A phenylalanine ends the target chain, offering its aromatic ring at the edge of a site made largely of β-strands. The target is signal peptidase I from Cellvibrio, possibly a single domain of it, and the binder is a 65-residue miniprotein.

Target sequence: MAPTINVGDTVIVNKHIYRDTIKGKPDSNQPRRGDIIAFNPPHQPNTVYLKRVIGIPGDVIHFTDKQLTINNKPVETKKLNDALFSETLNDTTYQVQYLNEENLYRDIKVTTPVDHYFVMGDNRDNSLDSREWGFVPKEKLIGKTTIVF

Starting binder: SLERRRRALRRRLRRYFGDPNPDSADRLMIRILPDGSVEAQDFDIDDLSARQIDLMDRAIDRAEQ

All structures and outcomes here are model predictions, not laboratory measurements.

The binder's first strand and the loop before it form backbone hydrogen bonds along target residues Gly8 to Lys15. Its first helix rests on target Thr146 and Ile147, and its second on Ile147 and Phe149. Each step makes one or two swaps in the working design, the best so far.

## Step 1: Positions 27 and 55

What does Arg27→Asn + Leu55→Ile do? Predicted affinity decreases. Binder Arg27 lies against target Ile12 and Asn14, and Leu55 against Phe149, but the variant cannot be placed reliably. Its contacts are therefore unknown, and neither swap can be singled out.

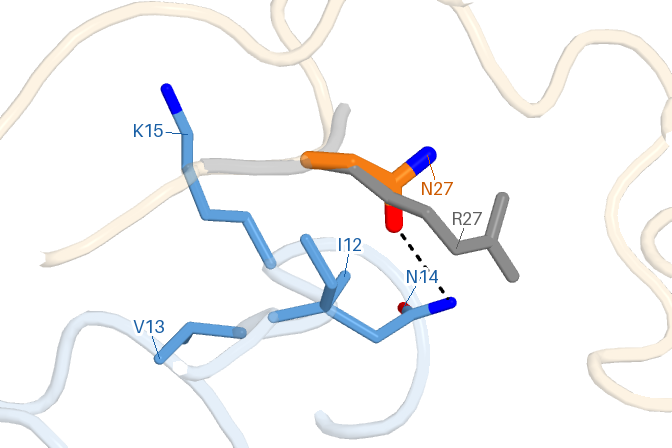
Arg27→Asn near target Ile12, Asn14 and Lys15, with the old side chain gray, the new one orange and the target blue. In every panel, a dashed line is a polar contact in that particular model; the text follows the consensus of the predictions, so the two can differ.

## Step 2: Positions 33 and 59

How does Leu33→Val + Ala59→Ile fare? Predicted affinity decreases sharply. Binder Leu33 only grazes target Val7, while Ala59 sits against Phe149. A bulky isoleucine may crowd that ring, but with two swaps and no trustworthy binding geometry, this is conjecture.

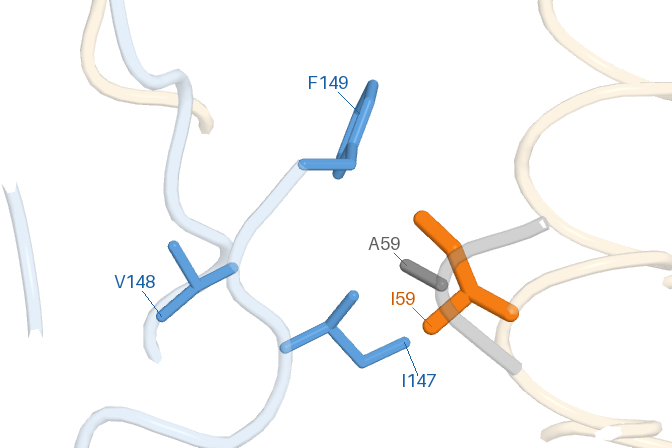
Ala59→Ile beside target Ile147, Val148 and Phe149.

## Step 3: Positions 26 and 27

What follows from Asp26→Ser + Arg27→His? Predicted affinity is about the same. Serine keeps the backbone bond to target Lys15 but gives up the His16 contact and the Arg19 salt bridge. Histidine adds Val13 to the Ile12 and Asn14 contacts. Gains may offset losses, and the starting binder remains the working design.

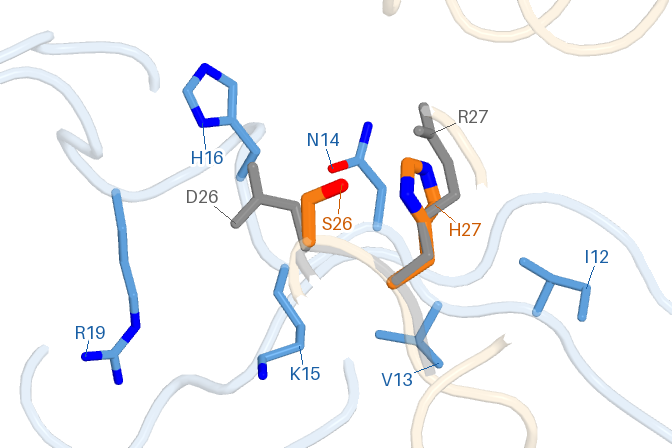
Asp26→Ser + Arg27→His along target Ile12 to His16 and Arg19.

## Step 4: Position 56

Does Met56→Leu change anything? Predicted affinity increases. In the second helix, methionine touches only target Phe149, whereas leucine reaches Ile12, Ile147 and Phe149 together. Its branched end probably fits this hydrophobic cluster better. Binder Phe17 also gains contact with Ile12 as Met29 loses it. Leu56 joins the working design.

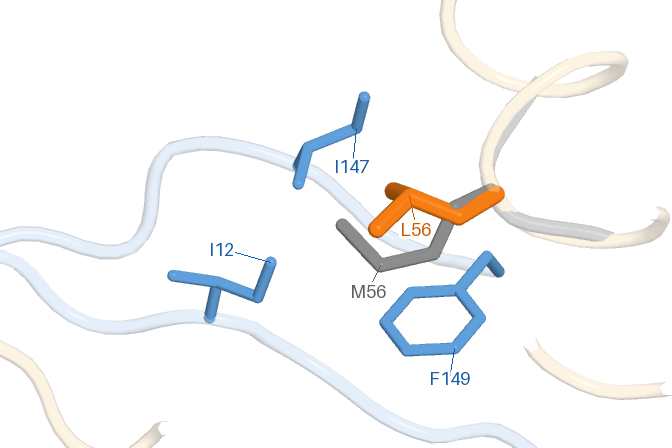
Met56→Leu among target Ile12, Ile147 and Phe149.

## Step 5: Positions 32 and 60

What happens with Ile32→Arg + Ile60→Met? Predicted affinity decreases. Binder Ile32, on the first strand, covers target Ile5, Asn6 and Val7 and bonds to the backbone of Gly8 and Asp9. Arginine keeps only the Gly8 bond, and Met60 merely brushes Ile147, where isoleucine rests firmly. Both swaps shed nonpolar contact, so either could be responsible.

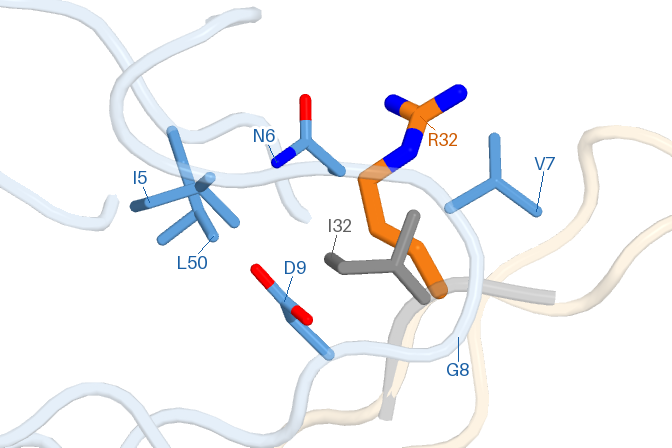
Ile32→Arg beside target Ile5 to Asp9 and Leu50.

## Step 6: Position 16

What is the effect of Tyr16→Gln? The modelled affinity decreases. The tyrosine ring in the binder's first helix lies on target Ile147, while glutamine makes no lasting contact. A flexible polar chain seems a poor replacement for a broad ring on this nonpolar surface.

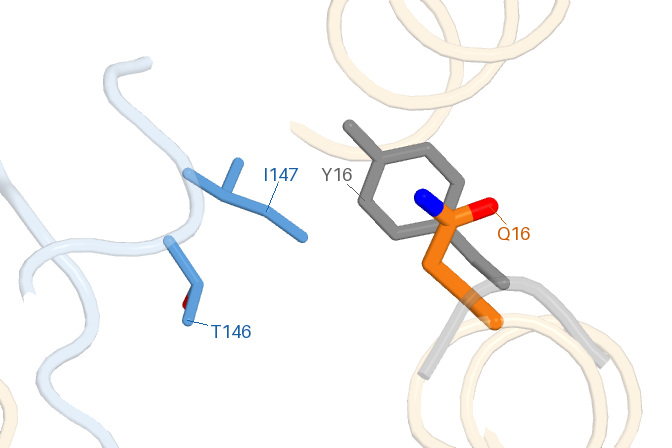
Tyr16→Gln near target Thr146 and Ile147.

## Step 7: Positions 52 and 55

Where does Gln52→Glu + Leu55→Arg lead? Predicted affinity increases. Like leucine, binder Arg55 lies against target Phe149, but it also hydrogen-bonds to that residue's backbone and forms a salt bridge with Asp9. Arginine can supply both a nonpolar stem and a charged tip. Glu52 only skims Thr10 and Phe149, much as glutamine skims Phe149. The contacts point to Arg55, though it is not tested alone, and both swaps are kept.

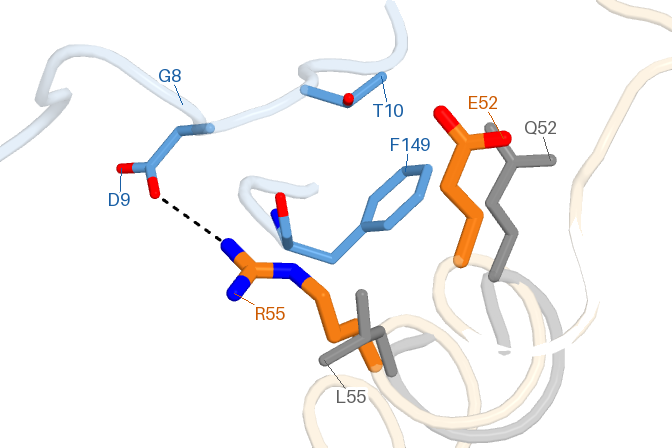
Gln52→Glu + Leu55→Arg near target Asp9, Thr10 and Phe149.

## Step 8: Positions 29 and 38

What comes of Met29→Leu + Val38→Lys? Predicted affinity increases. On the first strand, Leu29 keeps methionine's contact with target Thr10 and adds Phe149. On the second, Val38 hardly reaches Val48, whereas the longer Lys38 lies against Leu50, presumably through its carbon chain. Either gain could matter, and both swaps enter the working design.

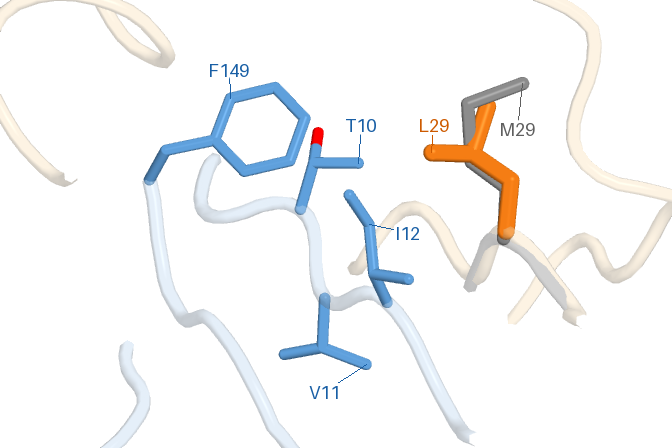
Met29→Leu beside target Thr10, Ile12 and Phe149.

## Step 9: Position 30

Does Ile30→Val make a difference? Predicted affinity is essentially unchanged. Both binder residues bond to the backbone of target Val11 and nestle against it, so isoleucine's extra carbon appears dispensable. Ile30 stays.

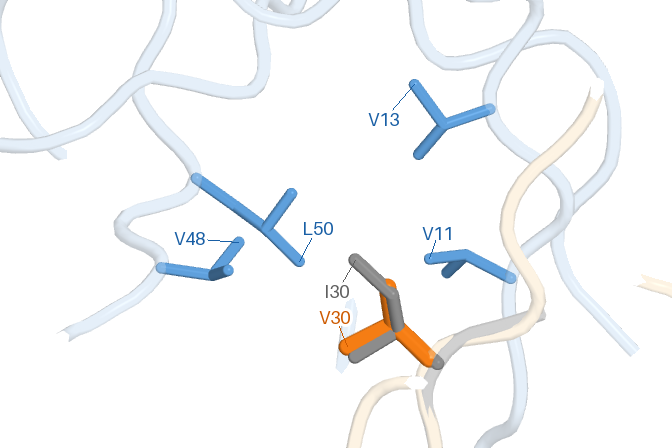
Ile30→Val near target Val11, Val13, Val48 and Leu50.

## Step 10: Positions 29 and 55

How does the binder respond to Leu29→Met + Arg55→Pro? There is a large decrease in predicted affinity. Met29 retains target Thr10 but loses Phe149. Pro55 still touches Phe149, yet loses the bond to its backbone and the Asp9 salt bridge. Proline may also distort the second helix, though the two swaps cannot be separated.

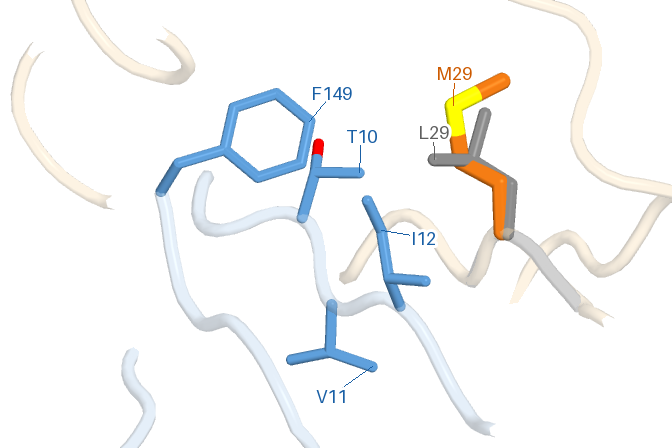
Leu29→Met beside target Thr10, Ile12 and Phe149.

## Step 11: Position 30

What about Ile30→Thr? Predicted affinity decreases. The backbone bond and packing with target Val11 both persist, so the contacts do not explain it. Threonine is shaped like the tolerated valine but has a hydroxyl in place of a methyl, which suggests a cost to putting a polar group here.

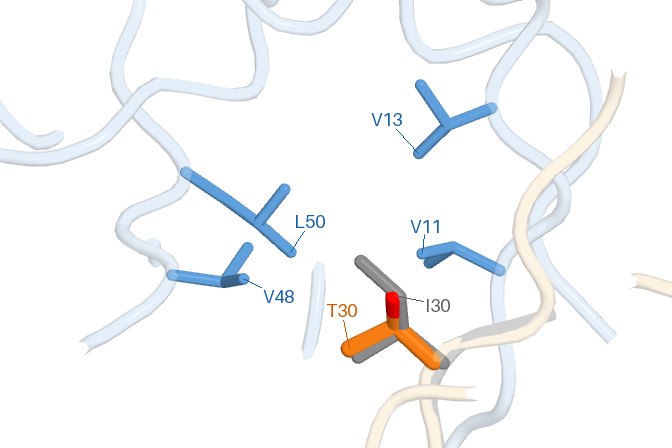
Ile30→Thr near target Val11, Val13, Val48 and Leu50.

## Step 12: Position 17

What does Phe17→Tyr bring? Predicted affinity holds about level. The ring stays on target Ile147, and tyrosine adds packing and a hydrogen bond with Thr146. Elsewhere, binder Asp26 loses its salt bridge to target Arg19, perhaps cancelling the gain. Phe17 is retained.

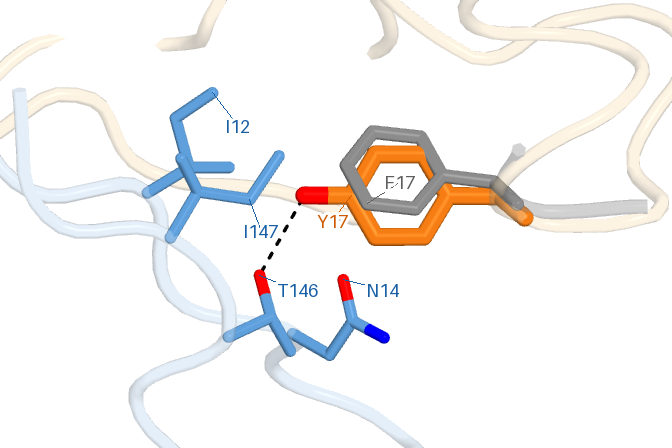
Phe17→Tyr near target Thr146 and Ile147.

## Step 13: Positions 30 and 43

How does Ile30→Val + Phe43→Leu turn out? Predicted affinity decreases. Val30 keeps its hold on target Val11, and the loop residue Leu43 still touches Ile12. Binder Asp42 even gains a salt bridge to Lys15, so the contacts offer no explanation. Since Val30 alone is neutral, the likelier cause is the loss of the ring at 43.

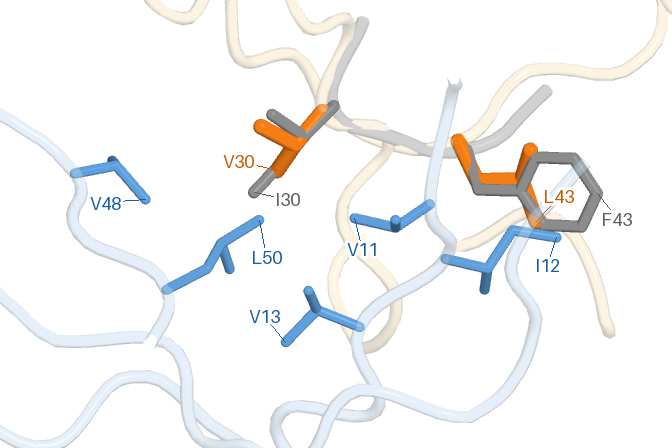
Ile30→Val + Phe43→Leu near target Val11, Ile12 and Val13.

## Step 14: Position 28

Does Leu28→Met shift the balance? Predicted affinity scarcely moves. This strand position keeps its backbone bond to target Val13 and its contact with Lys15. The longer methionine also reaches Ile142, with no evident benefit, and Leu28 remains.

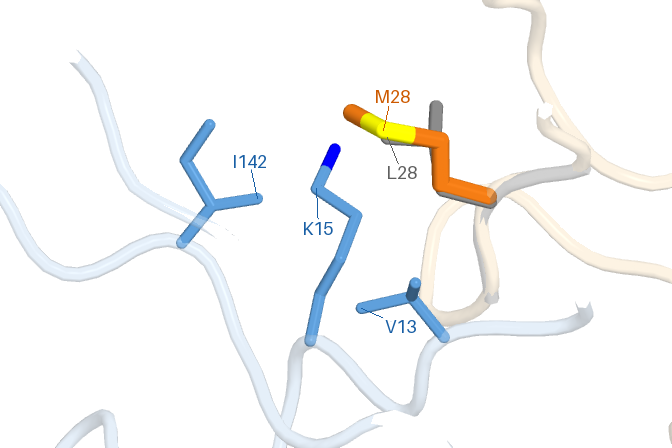
Leu28→Met among target Val13, Lys15 and Ile142.

## Step 15: Positions 26 and 27

What results from Asp26→Gly + Arg27→Tyr? Predicted affinity decreases. Glycine keeps the backbone bond to target Lys15 but loses His16 and Arg19, while tyrosine extends from Ile12 to Asn14 and His16. Binder Phe17 also leaves Ile147 as Ala59 meets it. The serine variant loses the same salt bridge without a net cost, so a looser glycine loop or an awkward tyrosine fit may be involved.

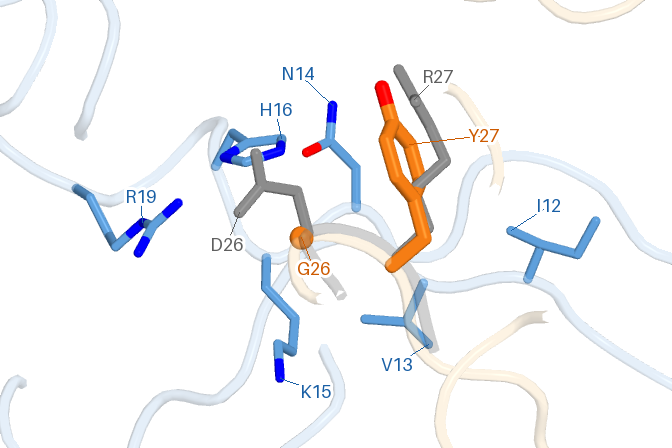
Asp26→Gly + Arg27→Tyr along target Ile12 to His16 and Arg19.

## Step 16: Positions 30 and 44

What does Ile30→Val + Asp44→Arg produce? Predicted affinity stays much the same. Val30 again preserves the contacts with target Val11, and neither residue at loop position 44 engages the target steadily, which may be why reversing its charge matters little. The swaps are not kept.

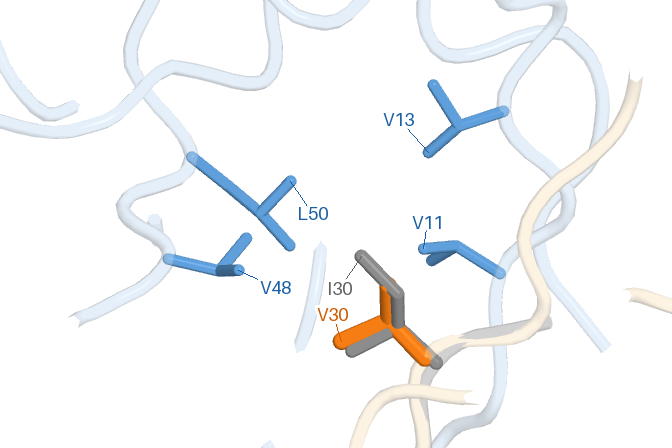
Ile30→Val near target Val11, Val13, Val48 and Leu50.

The best design overall comes from step 8 and carries Met29→Leu + Val38→Lys + Gln52→Glu + Leu55→Arg + Met56→Leu. Its predicted affinity is far higher than at the start, and its interface is modelled with confidence.

Final binder: SLERRRRALRRRLRRYFGDPNPDSADRLLIRILPDGSKEAQDFDIDDLSAREIDRLDRAIDRAEQ

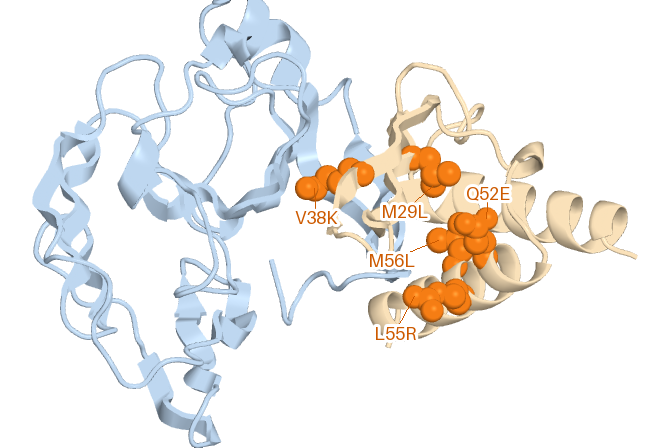
The final complex, with the target pale blue, the binder pale orange and side chains that differ from the start as orange spheres.

The predictions favor a binder that pairs with the target strand from Gly8 to Lys15 and covers the cluster of Ile12, Ile147 and Phe149. Binder positions 26, 28, 30 and 32 carry the backbone pairing, with isoleucine or valine at 30 and isoleucine at 32. Leucine at 56 is the clearest single gain, and aromatic rings suit 16, 17 and probably 43. Arg55 linking target Asp9 to Phe149, Leu29 against Phe149 and Lys38 against Leu50 are also favored, though each arrives with a partner swap.

The predictions argue against glutamine at 16 and threonine at 30. With less certainty, since they come in pairs, they also disfavor arginine at 32, proline at 55, glycine at 26 and a bulkier residue at 59. Extra contacts at the margins, with target Thr146 or Ile142, bring no predicted gain.